The target is a TusA-related sulfurtransferase from Clostridium gasigenes.

Target sequence: MILIDGRGLSCPQPVVLTKKGLVEDKKGIDILVDCNTAKQNIIRYCEGVGYKVTIESKDEDILLKIRK

Starting nanobody, numbered sequentially along the chain: QVQLVESGGGLVQAGGSLRLSCAVSGRILSNSLPGWFRQAPGKEREFVATILWDIEVPLYADSVKGRFTISRDTAKNMVFLQMNSLKIEDTALYYCAVQETLGIYKVDDPEDYDYWGQGTQVTVSS

Computed backbone of the complex, before any changes:
Amino acid sequence: MILIDGRGLSCPQPVVLTKKGLVEDKKGIDILVDCNTAKQNIIRYCEGVGYKVTIESKDEDILLKIRK
Amino acid sequence: QVQLVESGGGLVQAGGSLRLSCAVSGRILSNSLPGWFRQAPGKEREFVATILWDIEVPLYADSVKGRFTISRDTAKNMVFLQMNSLKIEDTALYYCAVQETLGIYKVDDPEDYDYWGQGTQVTVSS
């Protein structure tokens, strides 16, 4: 079970961390981001490789729950 | 540098509730991931719940989802575990633990946790 804090990272780091996390846990991961661009890029990548993404707002931050 | 002291354990009947507390002394970092583990006799330590310190992002083991709630109070340096609908299988020594890392957390592996309390016993009777 992996949680990634991707807040405060430059583009494209949140997507890179997402890819790495899914290699280590193929069932899915959670990742926290702080901007819409990172959110949209992660969603596009994950859906393109067969994952479903659930989104939860955490004040100004966004939690992405990535599952098969 | 970080010390953890658990409290709130005890004897309770099945179906009852307990609230565990973990007092964190020393400097706790914003990238900390506090959590709860438990160990029944003859078994290995088992992940129960974790929560990110600087923002409320909780995660739970499947066996406790819907029954246990983790929370934290950053002003008081406290972590809590509210345990409802307790079962005999919840009987264990409960440990508070903290993981500090560079933003990638393996939340359910006890080997990744840097600081541990001494534990508080929870005993659930029928």

All structures and binding effects described here come from computation rather than measurement.

## Candidate 1

Problem: What does reversing a charge in the nanobody's CDR3 with D112R do?

Solution: Predicted binding is essentially unchanged. Neither aspartate nor arginine makes a lasting contact with the target, so the charge here probably matters little. The starting design remains the incumbent.

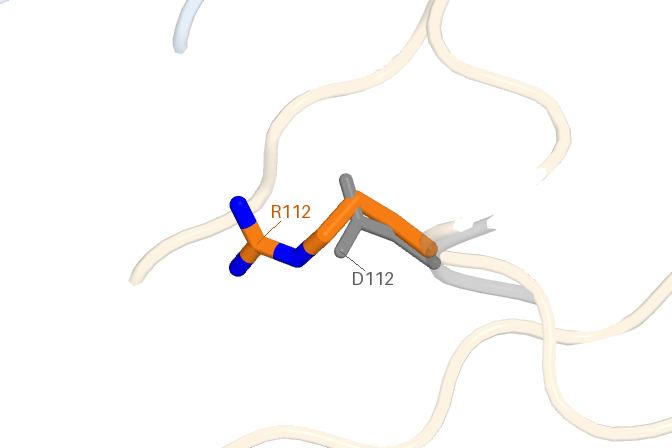
D112R has no target residue near enough to draw; close-ups show old side chains in gray, new ones in orange and target residues in blue. Dashes in these pictures mark polar contacts in a single prediction; the text goes by what most predictions agree on, which may be fewer bonds.

## Candidate 2

Problem: How does the same reversal fare elsewhere in CDR3, as D108R?

Solution: Predicted affinity decreases. Binder D108 rests against target M1 and hydrogen-bonds to its backbone, a role that a long, positive arginine may fill poorly. The candidate cannot be placed reliably on the target, so this remains an inference.

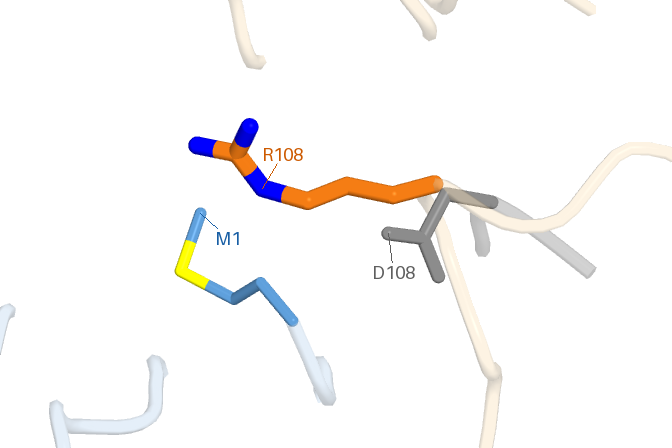
D108R is shown beside target M1.

## Candidate 3

Problem: What happens when CDR3 takes G103D, I104V and V107P together?

Solution: Predicted binding is far weaker, and the bound arrangement becomes uncertain. In the incumbent, G103 and V107 form backbone hydrogen bonds with target D5 and M1 respectively, while I104 touches target I4. Proline lacks a backbone NH, aspartate could repel target D5, and valine offers less surface, but their separate costs are unknown.

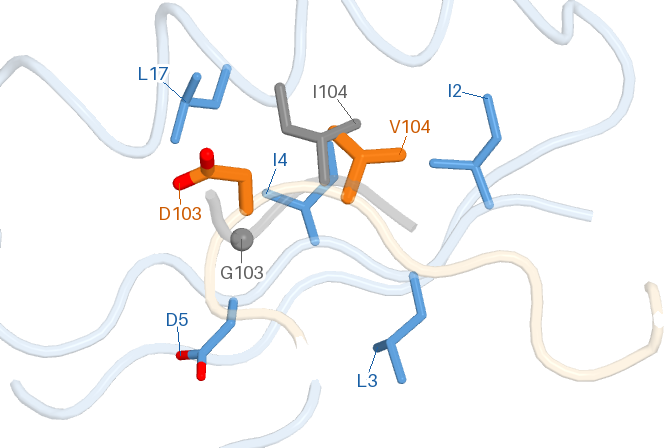
I104V and G103D appear with target I2, L3, I4, D5 and L17.

## Candidate 4

Problem: Where does I55V in CDR2, combined with Y105R and K106R in CDR3, lead?

Solution: Predicted affinity increases, and this becomes the incumbent. Binder V55 keeps isoleucine's contacts with target K58 and D61 and adds L63. Binder R105 retains the backbone hydrogen bond to target L3 but loses tyrosine's packing there, while residue 106 only grazes target M1 before and after. The smaller valine may fit better, though no substitution can be credited alone.

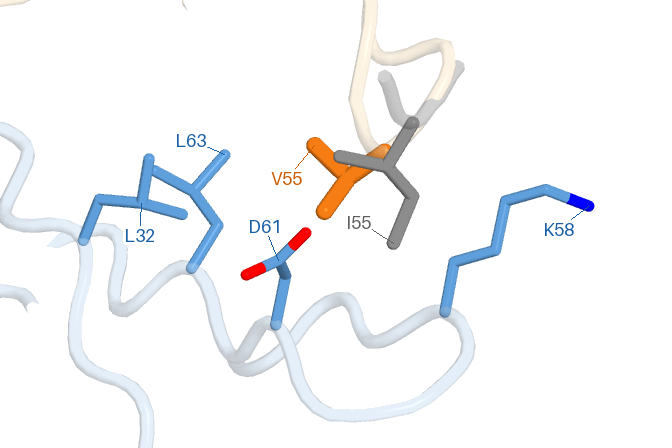
I55V is shown near target L32, K58, D61 and L63, with the old binder overlaid on the new pose.

## Candidate 5

Problem: What is the effect of adding an aromatic ring to CDR3 through T101F?

Solution: Predicted binding is weaker. Binder T101 touches target L3 and D5 and hydrogen-bonds to D5 and R7. Phenylalanine extends the packing to target I4 but has no hydroxyl for those bonds. In this background, the extra surface apparently fails to repay their loss.

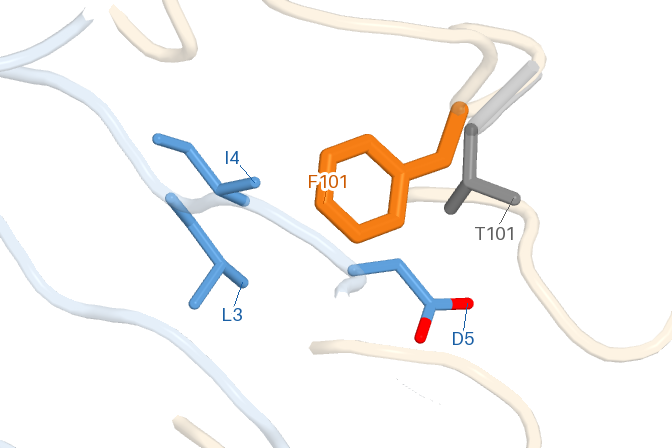
T101F appears with target L3, I4 and D5, with the old binder overlaid on the new pose.

## Candidate 6

Problem: Suppose CDR2 trades an acid for a hydrophobic side chain, D54L. What follows?

Solution: Predicted affinity decreases sharply. Binder D54 forms a salt bridge with target R7, although it also lies near the negative target D61. Leucine removes both attraction and repulsion, and no dependable pose emerges. The attraction seems the more important here.

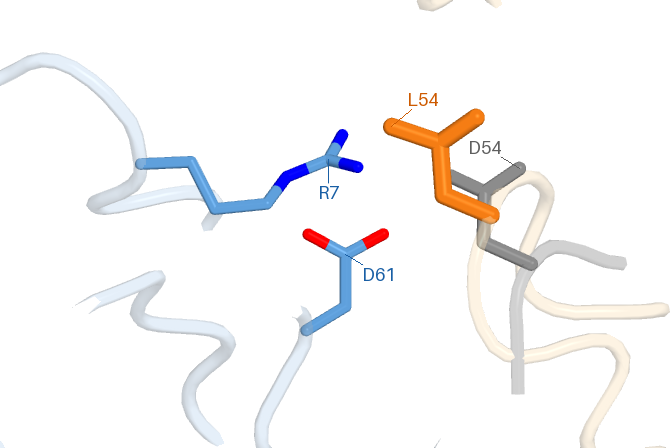
D54L is drawn with target R7 and D61.

## Candidate 7

Problem: And if D54G removes that side chain altogether?

Solution: Predicted binding is weaker than the incumbent's. Glycine gives up the salt bridge to target R7 and only brushes target K58 and D61. It costs less than leucine, perhaps because it puts no greasy bulk among charged residues.

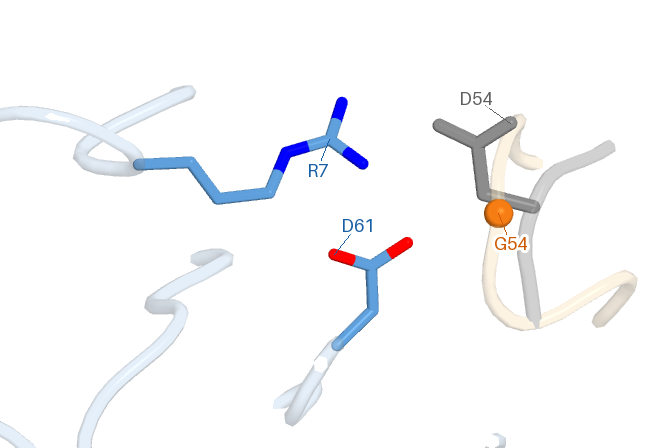
D54G is shown near target R7 and D61.

## Candidate 8

Problem: How does the binder respond to R105I in CDR3?

Solution: There is a large decrease in predicted affinity. Isoleucine keeps the backbone hydrogen bond to target L3 and even packs against that residue. Elsewhere, however, binder D54 loses its salt bridge to target R7, and binder V55 loses touch with target K58. The branched side chain may shift how the whole nanobody sits.

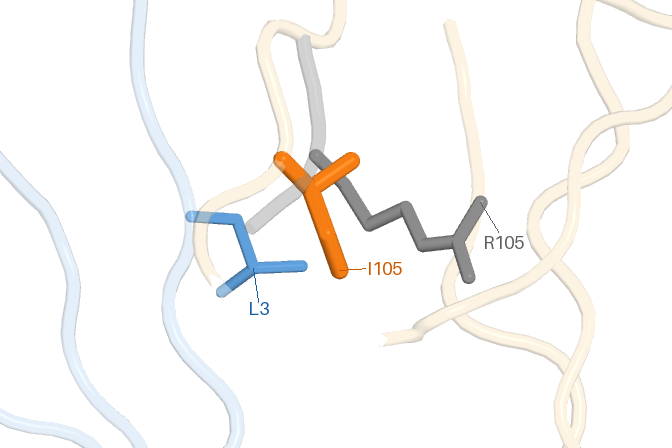
R105I appears beside target L3.

## Candidate 9

Problem: What comes of a much larger side chain in CDR2, V55W?

Solution: Predicted binding weakens. Tryptophan keeps valine's contacts with target K58, D61 and L63 and spreads onto target L32, E56, S57 and I62. Covering more surface is no guarantee of a gain: the ring may screen charged groups from water without offering them partners.

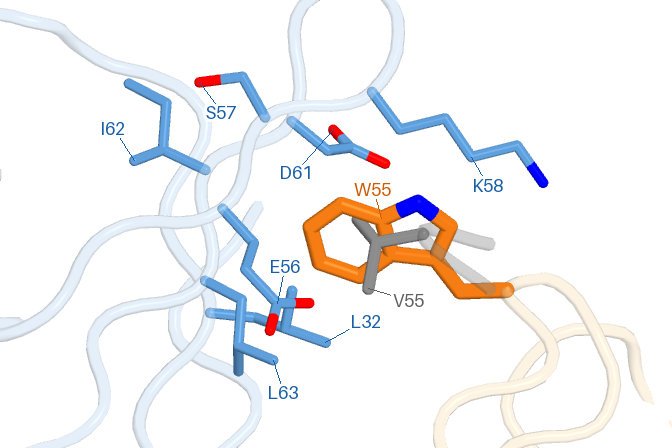
V55W is shown among target L32, E56, S57, K58, D61, I62 and L63.

## Candidate 10

Problem: What do L52S in CDR2 and T101L and L102G in CDR3 do together?

Solution: Predicted binding is much weaker, with no trustworthy pose. In the incumbent, L52 lies against target L3 and L63, T101 hydrogen-bonds to target D5 and R7, and L102 skims target D5. Lost hydrophobic packing, a missing hydroxyl and a looser loop could each contribute.

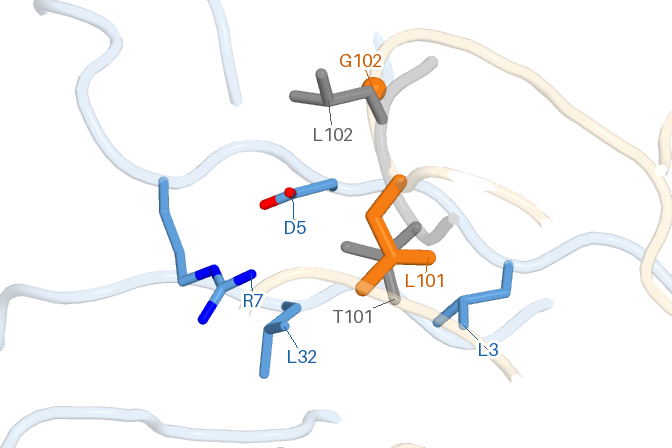
T101L and L102G appear with target L3, D5, R7 and L32.

## Candidate 11

Problem: How about L52I in CDR2 with I104W and R105W in CDR3?

Solution: Predicted affinity decreases greatly. Binder residue 52 still touches target L3 and L63. Binder W104 reaches beyond target I4 to I2 and G21, and W105 keeps its backbone bond while adding packing against target L3 and D5. Binder V55 also gains target L32, and binder E56 forms a salt bridge with target K58. These gains do not explain the loss.

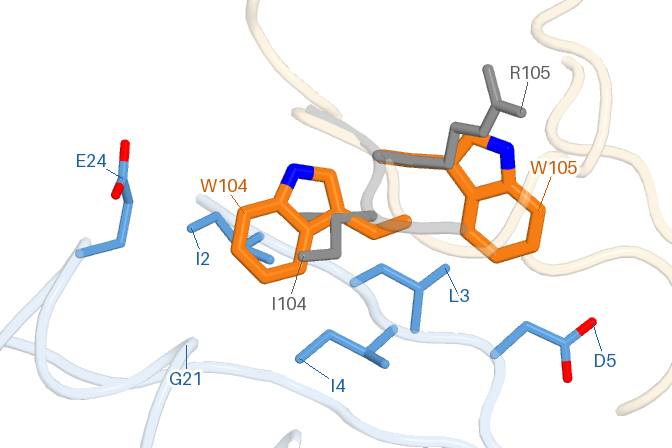
I104W and R105W are shown with target I2, L3, I4, D5, G21 and E24.

## Candidate 12

Problem: What should we expect from V55L in CDR2 plus T101I and R105G in CDR3?

Solution: Predicted binding is far weaker, and the new contacts cannot be assigned with confidence. Leucine reshapes the side chain facing target K58, D61 and L63, and isoleucine cannot reproduce threonine's hydrogen bonds to target D5 and R7. Glycine may loosen the backbone that pairs with target L3. Any of these could be responsible.

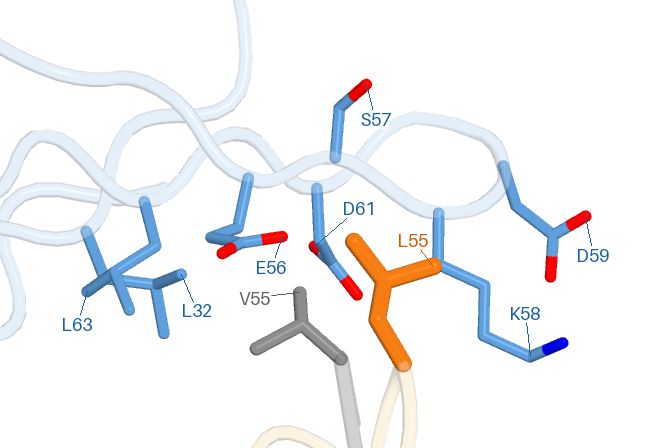
V55L is overlaid on the incumbent's pose, near target residues including L32, K58, D61 and L63.

## Candidate 13

Problem: Turning to CDR1, what does L33Y do?

Solution: Predicted affinity decreases steeply. Binder L33 makes a hydrophobic contact with target L3, and the larger, more polar tyrosine may not fit that space. Without a reliable pose, crowding is only a plausible explanation.

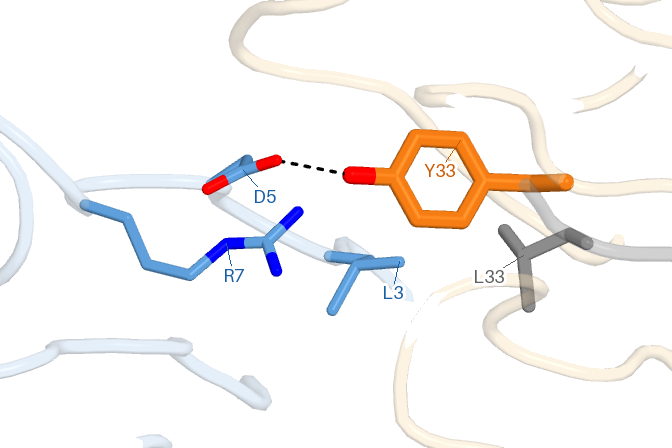
L33Y is drawn with target L3, D5 and R7.

## Candidate 14

Problem: What if T101F returns, accompanied by L102V in CDR3 and E56D in CDR2?

Solution: Predicted binding is stronger, and all three substitutions enter the incumbent. Binder E56 has no persistent contact, whereas the shorter D56 makes a backbone hydrogen bond with target K58. Binder F101 gives up threonine's hydrogen bonds and lies against target L3, I4, D5 and L32, while residue 102 still only grazes target D5. Since T101F alone lowers predicted affinity, one or both companions apparently make the difference, perhaps by helping the ring settle.

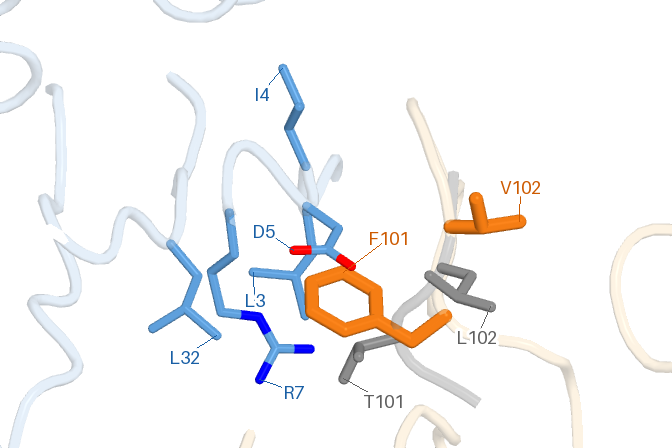
T101F and L102V appear with target L3, I4, D5, R7 and L32.

## Candidate 15

Problem: What results from removing a CDR3 charge with D114A?

Solution: Predicted affinity increases, making this the incumbent. Neither residue holds a contact with the target. Elsewhere, binder I104 gains target I2, while binder N31 loses a hydrogen bond to target R7, and binder L52 and V55 lose packing against target L3 and D61 respectively. An indirect effect on loop shape is possible, but the contacts leave the gain unexplained.

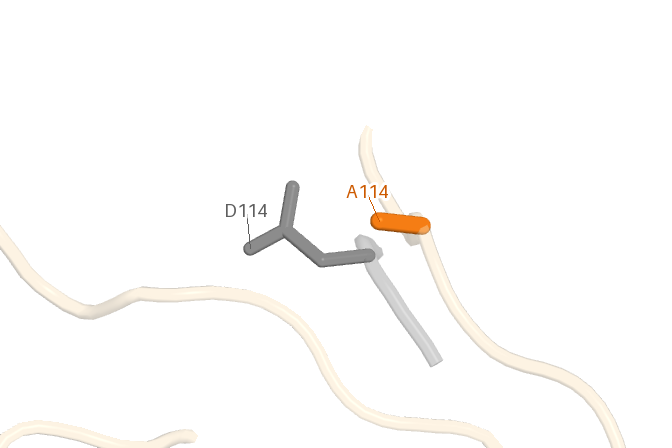
D114A is shown with no target residue close enough to draw.

## Candidate 16

Problem: How does CDR2 fare with D54E, D56T and L59F?

Solution: Predicted affinity stays about level, so the incumbent stands. Binder E54 loses the salt bridge to target R7, T56 loses the hydrogen bond with target K58, and I104 no longer touches target I2. Binder F59 keeps leucine's contact with target M1 and adds L3, hydrophobic packing that may offset those losses.

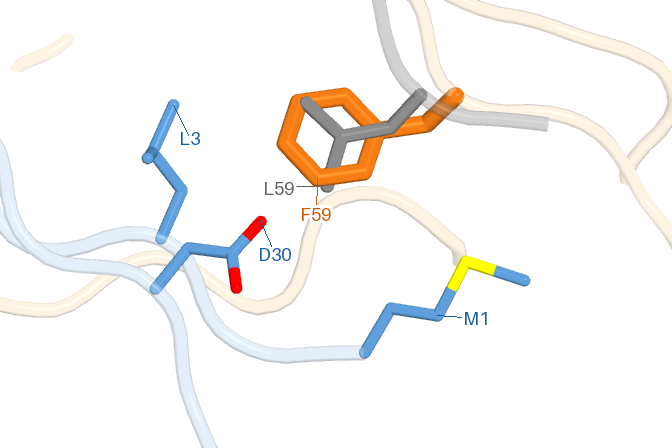
L59F appears with target M1, L3 and D30.

## Candidate 17

Problem: What does constraining the CDR3 backbone with E100P do?

Solution: Predicted binding is about the same, and the substitution is not kept. Neither glutamate nor proline engages the target steadily, and the loop seems to tolerate either.

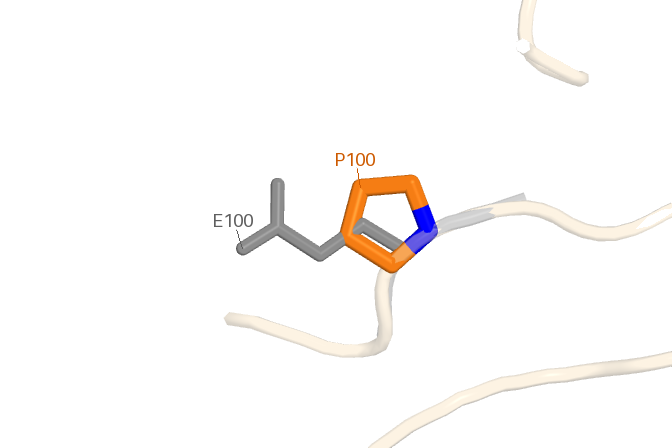
E100P is shown without target residues, as none lies near enough.

## What the target wants

The best design overall is candidate 15, which carries I55V, E56D, T101F, L102V, Y105R, K106R and D114A. Its predicted binding is far stronger than the starting design's, and its interface is modelled with confidence.

Final sequence: QVQLVESGGGLVQAGGSLRLSCAVSGRILSNSLPGWFRQAPGKEREFVATILWDVDVPLYADSVKGRFTISRDTAKNMVFLQMNSLKIEDTALYYCAVQEFVGIRRVDDPEDYAYWGQGTQVTVSS

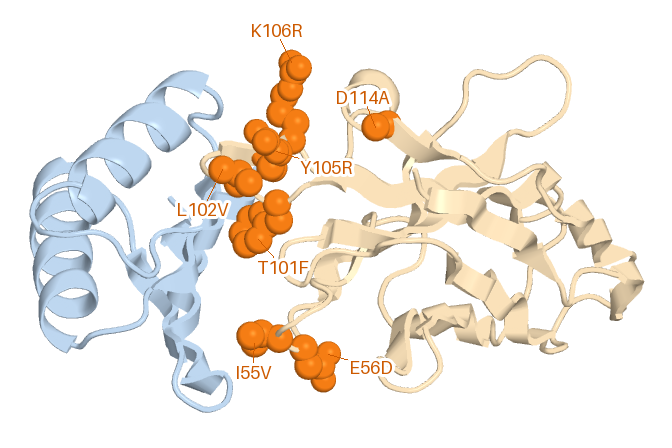
The final complex shows the target in pale blue and the binder in pale orange, with side chains that differ from the start as orange spheres.

The predictions favor a CDR3 that pairs with the target's N-terminal segment, with binder G103, R105 and V107 bonding backbone to backbone with target D5, L3 and M1. Hydrophobic side chains surround this pairing: binder F47, L59 and V107 meet target M1, binder L33, V57 and F101 meet target L3, and binder I104 reaches target I2, I4, L17 and K20. The F101 ring is favored only alongside its companion substitutions.

Among polar contacts, the predictions favor aspartate at binder 108 for the target M1 backbone and at binder 54 for target R7, although losing that salt bridge can apparently be offset. The best design also pairs binder R106 with target E24 and sets compact V55 and D56 against target K58.

They disfavor tyrosine at binder 33, leucine or glycine at 54, tryptophan at 55, isoleucine in place of R105 and arginine at 108, along with combinations likely to disturb the CDR3 backbone. Overall, they favor preserved backbone pairing and well-fitted side chains over simply covering more of the target.